The starting design is a 67-residue helical minibinder that lays its second and third helices against a heme-binding protein from Actinomycetes. All structures and effects described here come from computational prediction, and none has been measured.

Target sequence: MKNAPPPPTLSAQAARRVVDAAFAEAERLGTHVVVWVLDPDGHDVAMVRMDRSPPEARQVARDRAWSAVAFGQPTTWWRSIVDDDPTHDAVTRGDRLSPVGGGVPLRIGGTVVGGLGVAGGTGDEDEGVADAGAAAVDGS

Starting binder sequence: MTLEERLAAMTLDEIHQEMLARIDRYYELEAAGDDEDVPEALALLREAGQVAVGIVEKKKEDARAAQ

Co-folded model of the target and the binder:
Amino acid sequence: MKNAPPPPTLSAQAARRVVDAAFAEAERLGTHVVVWVLDPDGHDVAMVRMDRSPPEARQVARDRAWSAVAFGQPTTWWRSIVDDDPTHDAVTRGDRLSPVGGGVPLRIGGTVVGGLGVAGGTGDEDEGVADAGAAAVDGS
Amino acid sequence: MTLEERLAAMTLDEIHQEMLARIDRYYELEAAGDDEDVPEALALLREAGQVAVGIVEKKKEDARAAQ
């Protein structure tokens, strides 16, 4: 009996492309970040800490990757939903689910295969670095 | 019945309670800090993401009905 193909997963090679693309974009912007990739179960897959990144950026990057994989949405997506919604305080009462840019889901064929988190620059810089990394996940 | 189908039948207030229930449970698990709870914590947040979409869709529906 034929079965549907298994859903895509995040290979180590794809995670390396993601980290390398994010690193390259951070260099282009002149910012010093941590880049963190989690699989869909929240396990660490890849991380790079750029020289001179702020000490706290490791935890923030991992938290943004966690948020993105958990919700399946960029961390900035939450701003438009929670900022003016009665659930805002409940959702954001811990630091981990912050609506600040820098977290994006990694998708292959529409399926979330992981999460990418970036921290160390401004919110806009971290968002741009994360977008660049995520664009490399599919290898095209 | 899928969560999406259930949410579509709810009022906005009911959808907000679905969000709060999942988020409150998530923070209980996070405070406990037990690594064996990570799969449940992620499942709760994944469902919370679906509930958030339900909030957006219900707000759009309510806005159309008010015209």
């Amino acid at each position: 009996m034929k079965n549907a193909p298994p859903p895509p997963t995040l290979s180590a090679q794809a995670a390396r492309r993601v980290v390398d693309a994010a690193f390259a974009e951070a260099e282009r912007l002149g910012t010093h970040v941590v880049v963190w990739v989690l699989d869909p179960d929240g396990h660490d897959v890849a991380m790079v800490r750029m020289d001179r990144s702020p000490p706290e950026a490791r935890q923030v990057a991992r938290d943004r990757a966690w948020s993105a994989v958990a919700f399946g949405q960029p961390t900035t997506w939450w701003r438009s939903i929670v900022d003016d919604d009665p659930t805002h305080d409940a959702v954001t009462r811990g630091d981990r689910l912050s609506p600040v840019g820098g977290g994006v889901p990694l998708r292959i064929g529409g399926t979330v295969v992981g999460g990418l988190g970036v921290a160390g620059g401004t919110g806009d810089e971290d968002e741009g670095v994360a977008d660049a990394g995520a664009a490399a996940v599919d290898g095209s | 019945m899928t969560l999406e189908e259930r949410l579509a039948a709810m009022t906005l207030d009911e959808i907000h309670q679905e969000m709060l229930a999942r988020i409150d449970r998530y923070y209980e698990l996070e405070a406990a800090g037990d690594d064996e709870d990570v799969p449940e914590a992620l499942a709760l947040l994944r469902e919370a993401g679906q509930v958030a979409v339900g909030i957006v869709e219900k707000k759009k529906e309510d806005a159309r009905a008010a015209q």

On helix 3, binder L42, L45 and A52 cover a largely aromatic surface that includes target W66, A70, F71, W77 and W78. On helix 2, binder H16, M19 and I23 follow the target from W78 to V91, while binder D24 and E30 form salt bridges with target R93 and R96, respectively. Each mutant is compared with the parent sequence, the most favorable design up to that point, and all changes are in the binder.

## Mutant 1: H16R, I23V

Binder H16 hydrogen-bonds to target D85 and rests against P86 and T87, while binder I23 touches target V91. Together, H16R and I23V are predicted to improve binding, and both enter the parent sequence. The arginine forms a salt bridge with target D85, and the valine meets target L97. Charge pairing is a plausible benefit, although the two effects cannot be separated.

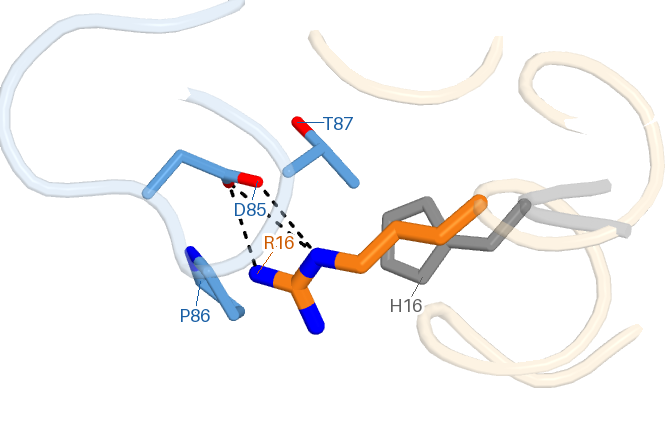
H16R beside target D85, P86 and T87, with the old side chain in gray, the new one in orange and target residues in blue. Only one of the repeated predictions is pictured each time, with dashes for its possible hydrogen bonds; some don't hold up in repeat predictions, and the text doesn't count them.

## Mutant 2: V38A

V38A trims a residue early in helix 3 that only grazes target D41 and W66. The change is predicted to improve binding and is kept. Alanine makes little contact itself, but nearby binder E36 gains packing and a backbone hydrogen bond with target R96, while also nearing the like-charged target D63. A smaller, helix-favoring residue may let this end settle closer.

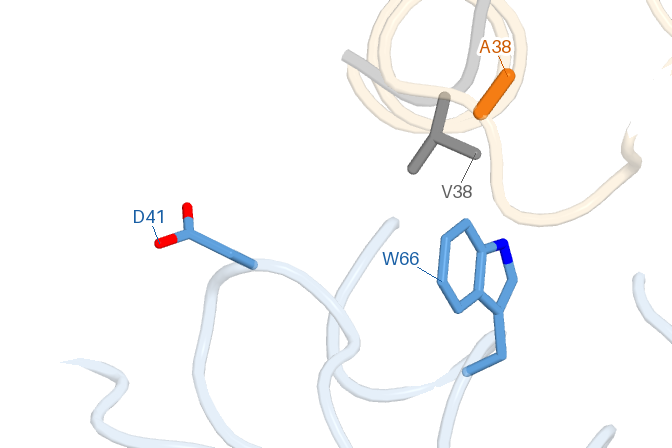
V38A near target D41 and W66.

## Mutant 3: L20V, E36D, L45P

L20V shortens a contact with target T87, E36D shortens a partner of target R96, and L45P replaces a leucine lying on target W66, F71 and L97. The combination is predicted to impair binding severely and is discarded. Binder D36 retains the salt bridge, but P45 loses both aromatic contacts. Proline, which also disrupts helical hydrogen bonding, is the likeliest cause.

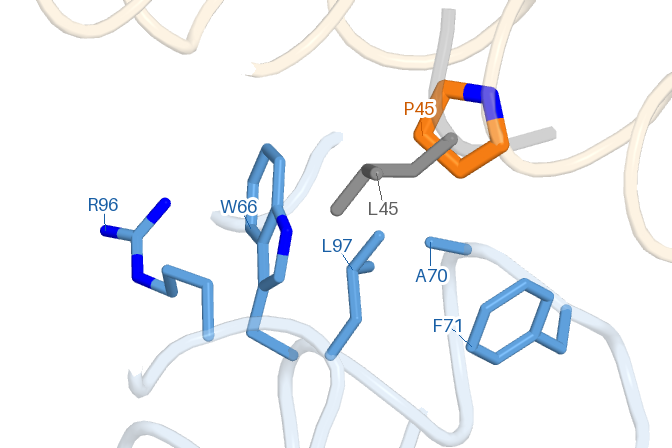
L45P with target W66, A70, F71 and L97.

## Mutant 4: M19L, D37N

Binder M19 lies against target W78, I81 and T87, and binder D37 pairs with target R62 and R96. Introducing M19L and D37N is predicted to impair binding, so the parent sequence stands. Leucine reaches only target V91 here, and the neutral asparagine has no lasting contact. The lost salt bridges, the altered packing or both could be responsible.

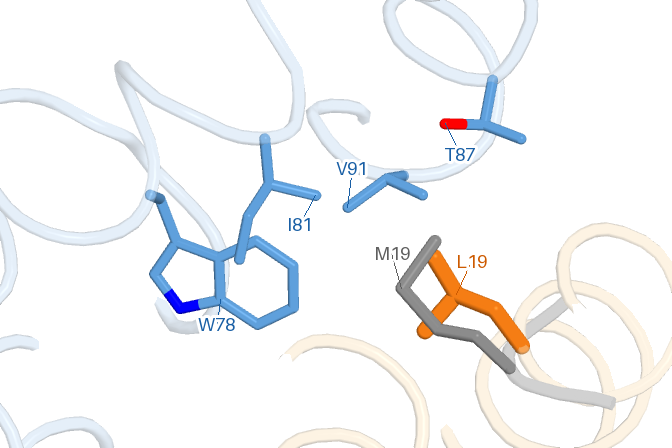
M19L among target W78, I81, T87 and V91.

## Mutant 5: L42Y, V56M

L42Y enlarges a residue seated on target D41, W66 and A70, and V56M lengthens one that skims target W77, S80 and I81. Predicted binding is greatly impaired, and neither change is kept. The binder adopts a different pose, with tyrosine hydrogen-bonding to the backbone of target P40 and methionine touching target W77, W78 and I81. The added bulk may not fit the earlier arrangement.

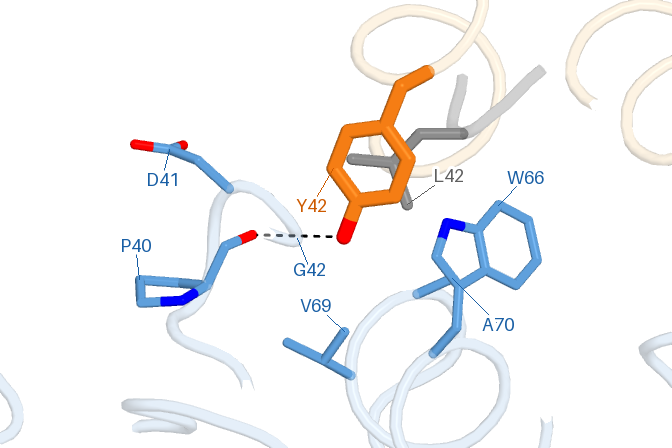
L42Y with target P40, D41, G42 and W66.

## Mutant 6: M19L, Y26I, A41Q

M19L again alters the contact with target W78, I81 and T87. Y26I replaces a ring that now only brushes target R96, and A41Q affects a position without a steady partner. This set is predicted to improve binding, and all three changes join the parent sequence.

The binder shifts, placing its L19 against target F71, W77 and W78 and its I26 against target W66, while its Q41 stays unengaged. Binder R16 leaves target D85 and meets I81, and binder L20 gains target W78 and A90. Fuller coverage of the aromatic surface probably helps. M19L has now appeared with opposite outcomes, so its value cannot be judged apart from its companions.

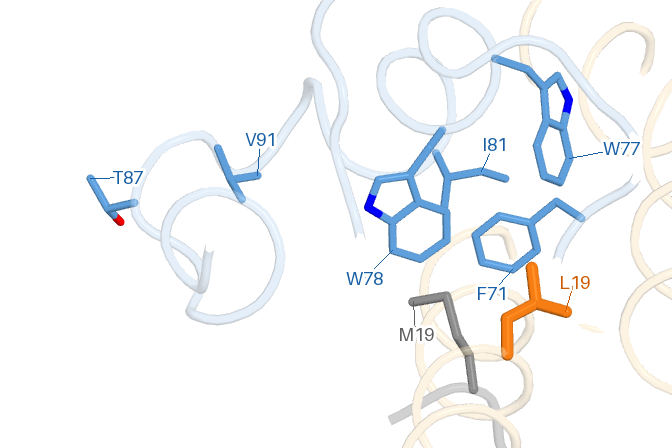
M19L with target F71, W77 and W78.

## Mutant 7: L20V, I26Y

L20V shortens the leucine spanning target W78 and A90, and I26Y restores tyrosine at a position touching target W66. The pair is predicted to impair binding and is dropped. Tyrosine still meets target W66, but valine no longer reaches target A90. Its shorter reach and lower helix propensity may contribute.

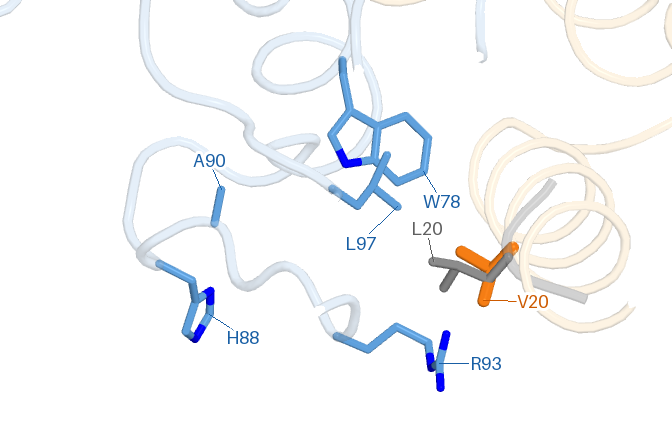
L20V near target W78, A90 and R93.

## Mutant 8: R16F, A52L

Binder R16 now touches target I81 and pairs with D84, while binder A52 sits on target W77. With R16F and A52L, predicted binding is impaired, and the parent sequence is retained. Phenylalanine contacts target W78, I81 and H88, and the new leucine stays on target W77. However, the salt bridge disappears and binder L19 and L20 lose tryptophan contacts, suggesting that the larger hydrophobic groups displace their neighbors.

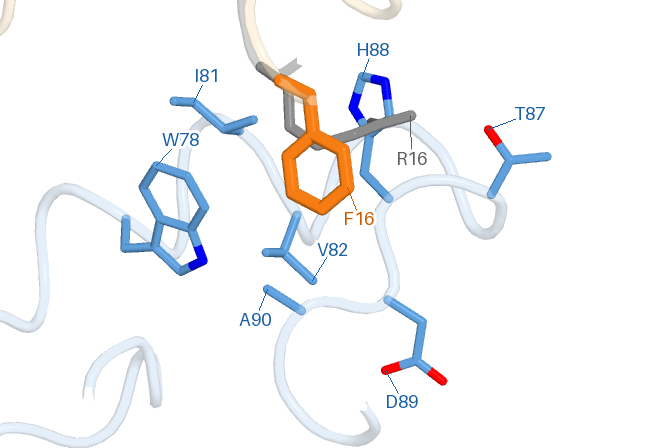
R16F with target W78, I81 and H88.

## Mutant 9: L19I, E30W, A52S

L19I reshapes the residue lodged among target F71, W77 and W78, E30W removes a partner of target R96, and A52S adds a hydroxyl facing target W77. A large impairment of binding is predicted, and the mutant is set aside. Binder I19 loses target W77, and binder S52 scarcely reaches it. The tryptophan finds target G42, R62 and W66, apparently too little to offset the lost packing and salt bridge.

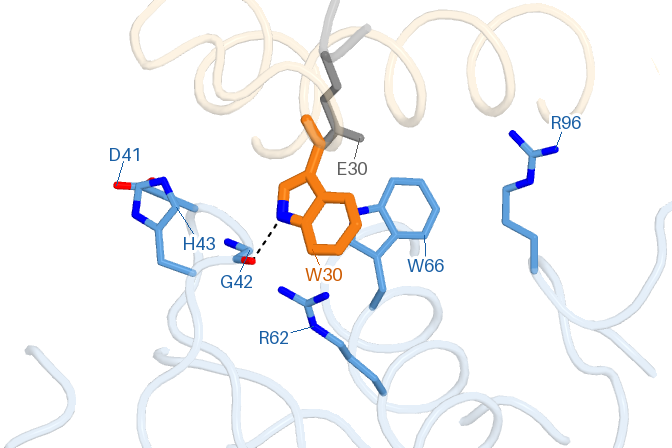
E30W with target G42, R62, W66 and R96.

## Mutant 10: L20A, L42K, L45D

Binder L20 contacts target W78 and A90, while binder L42 and L45 between them cover target D41, W66, V69, A70 and F71. The changes L20A, L42K and L45D are predicted to impair binding sharply and are not retained. The binder can no longer be placed reliably, so its contacts are unknown. Burying charges against this mostly nonpolar patch is probably costly.

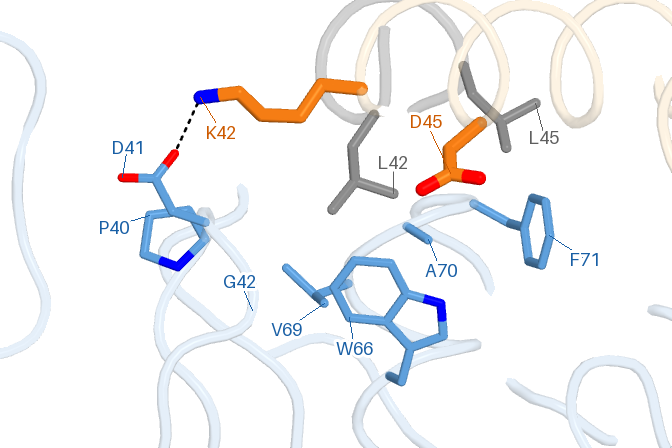
L42K and L45D with target D41, W66, A70 and F71.

## Mutant 11: R16Y, I26W, K60L

R16Y replaces the partner of target I81 and D84, I26W enlarges the residue on target W66, and K60L removes an amine that hydrogen-bonds to the backbone of target S80. Binding is predicted to be strongly impaired, leaving the parent sequence unchanged. No dependable arrangement emerges. Lost polar contacts and crowding by the new rings are both possible causes.

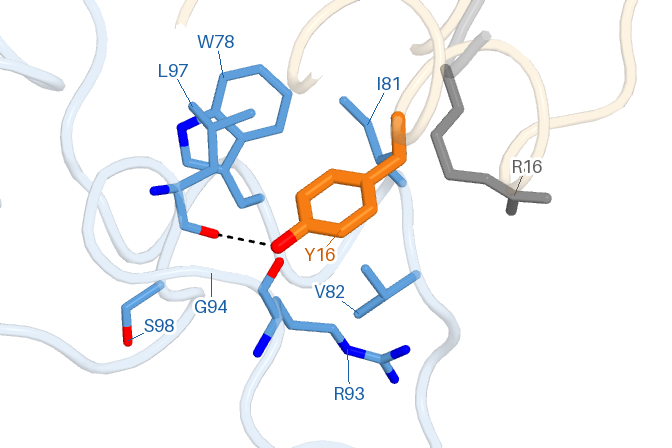
R16Y with target W78, I81 and V82.

## Mutant 12: E30D, G49E

E30D shortens the acid paired with target R96, and G49E adds a side chain where helix 3 passes lightly over target F71, Q73 and W77. These changes are predicted to impair binding severely, and neither is carried forward. The binder's position becomes uncertain. Glutamate may lack room beside the rings, and aspartate may reach the arginine less easily.

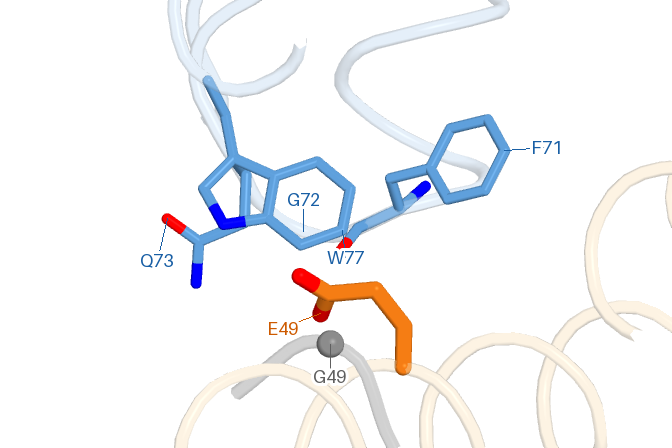
G49E with target F71, G72, Q73 and W77.

## Mutant 13: L12Q, R46I, V53L

This mutant combines L12Q, R46I and V53L. Binder L12 hardly contacts target I81, binder V53 rests on target Q73 and W77, and binder R46 hydrogen-bonds to the backbone of target P40 and V69 while lying along G72 and V112. Predicted binding is heavily impaired, and the changes are discarded. There is no trustworthy pose to inspect, but isoleucine cannot supply arginine's side-chain hydrogen bonds, which may explain the loss.

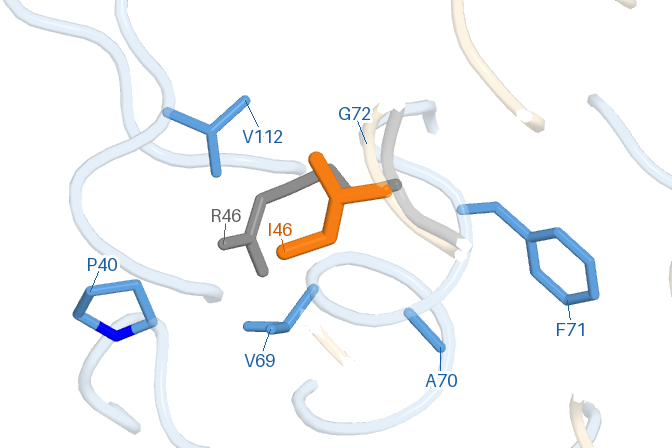
R46I with target P40, V69, G72 and V112.

## Mutant 14: P39K, G49H

P39K replaces a proline touching target D41, and G49H fills the space beside target F71, Q73 and W77. The pair is predicted to impair binding greatly and is not adopted. Lysine forms a salt bridge with target D41, and histidine presses against the glycine's former neighbors. Yet the pose shifts and binder L19 and L20 lose aromatic contacts, as though the histidine wedges the binder out of its seat.

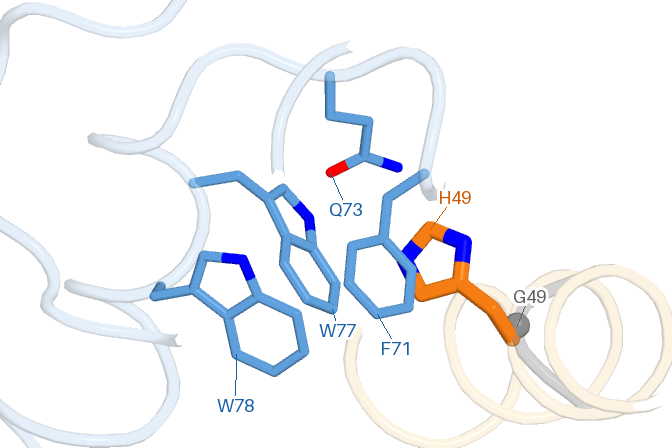
G49H with target F71, Q73, W77 and W78, the old binder overlaid on the new pose.

## Mutant 15: E30G, R46W

E30G removes the side chain paired with target R96, and R46W replaces the arginine bonded to the backbone of target P40 and V69. The prediction is a major impairment of binding, so the parent sequence stays. Both new residues make only marginal contact, and the binder moves, drawing its L19 off target F71 and W77. The original polar contacts may hold the hydrophobic face in register.

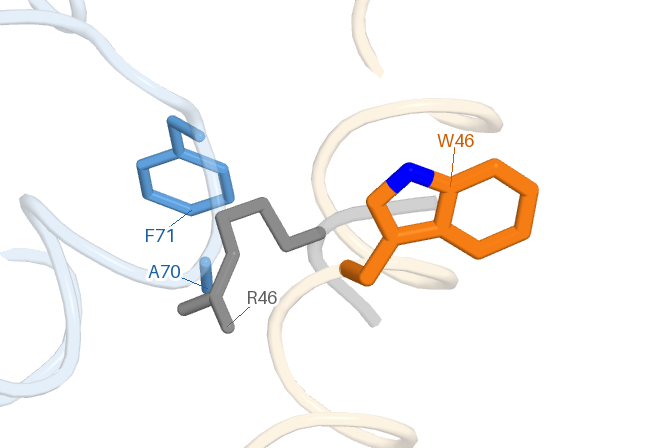
R46W with target A70 and F71, the old binder overlaid on the new pose.

## Mutant 16: E4K, E18D

E4K reverses a charge in helix 1 and E18D shortens an acid in helix 2, at positions with no persistent target contact. The two are predicted to improve binding and become part of the parent sequence. Neither new residue engages the target steadily, so the contacts do not explain this result.

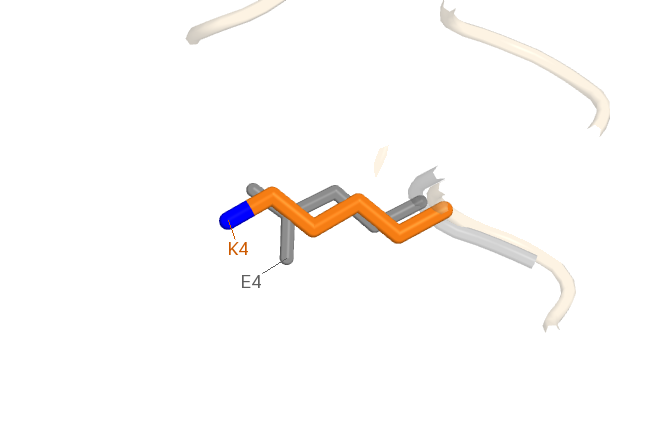
E4K, with no target residue near enough to be drawn.

## Mutant 17: V23Q, K60R

Binder V23 nestles against target W66 and L97, and binder K60 hydrogen-bonds to the backbone of target S80. V23Q with K60R is predicted to impair binding sharply, and both are dropped. The complex is too uncertain to assign contacts. Since arginine preserves charge and hydrogen-bond donors, the larger, polar glutamine at a hydrophobic site is the more likely cause.

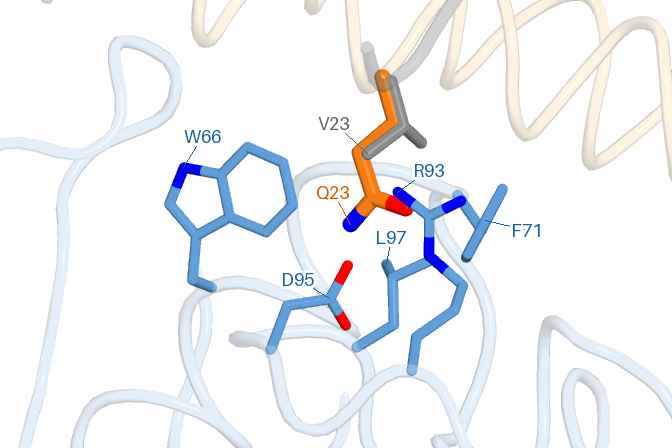
V23Q with target W66, F71 and L97, the mutant overlaid on the earlier design's pose.

## Mutant 18: G49E

Here G49E is made alone, at the glycine that skirts target F71, Q73 and W77. It is predicted to impair binding severely and is rejected. The binder again lacks a well-defined placement, this time without E30D. Taken with the histidine mutant, this suggests that the helix runs too close to the target to admit a large side chain.

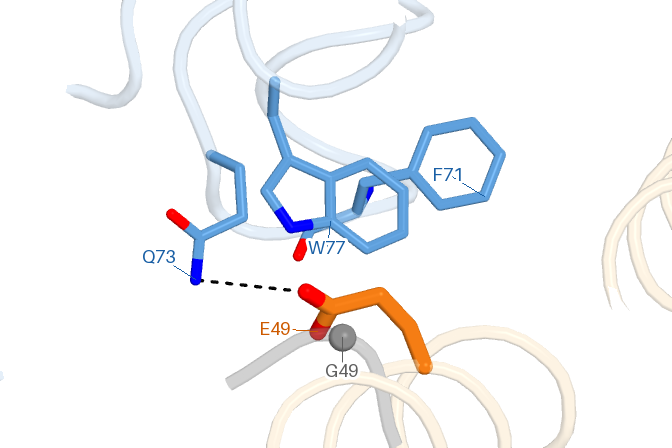
G49E beside target F71, Q73 and W77.

## Mutant 19: P39M, R46K

P39M changes the contact with target D41, and R46K alters the residue that bonds to the backbone of target P40 and V69 and touches G72 and V112. Predicted binding is strongly impaired, and neither change is kept. No reliable pose results. Lysine keeps the charge but may be unable to bridge backbone groups as arginine does, although loss of the proline could also matter.

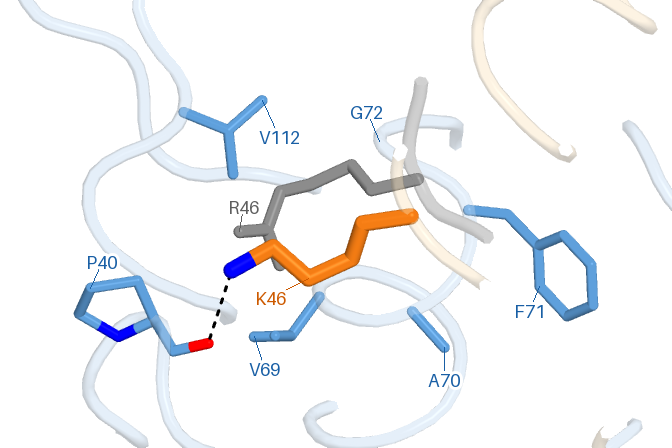
R46K with target P40, V69, G72 and V112.

## The final design and what the target favors

The best design is mutant 16, which carries E4K, H16R, E18D, M19L, I23V, Y26I, V38A and A41Q. Its interface is modelled with confidence, and its predicted binding is much improved over that of the starting design.

Final binder sequence: MTLKERLAAMTLDEIRQDLLARVDRIYELEAAGDDEDAPEQLALLREAGQVAVGIVEKKKEDARAAQ

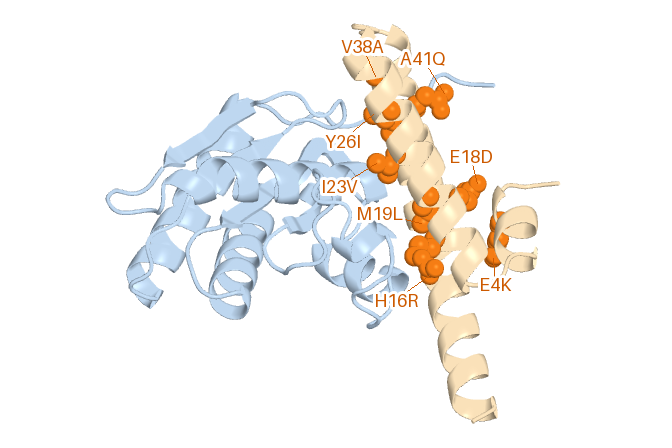
The final complex, with the target in pale blue, the binder in pale orange and side chains that differ from the start as orange spheres.

The predictions favor small and medium aliphatic side chains over the target's aromatic surface. On helix 2, binder L19 meets target F71, W77 and W78, binder L20 spans target W78 and A90, and binder V23 covers target W66 and L97. On helix 3, binder L42 and L45 lie across target W66, V69, A70 and F71, while binder A52, V53 and V56 extend the contact to target W77 and I81. Between these groups, glycine at binder position 49 appears to permit a close approach.

Around this core, the predictions favor specific polar partners. Binder R46 hydrogen-bonds to the backbone of target P40 and V69, binder K60 to that of target S80, and binder Y27 to target D95. Acids at binder positions 24 and 30 pair with target R93 and R96.

Most changes come in groups, so individual preferences remain inferences. With that caution, the predictions disfavor large side chains at binder position 49, charged or polar groups in the hydrophobic core, proline at position 45, and replacement of binder R46 or E30. They also disfavor added aromatic bulk, whose new contacts tend to come at the expense of existing ones.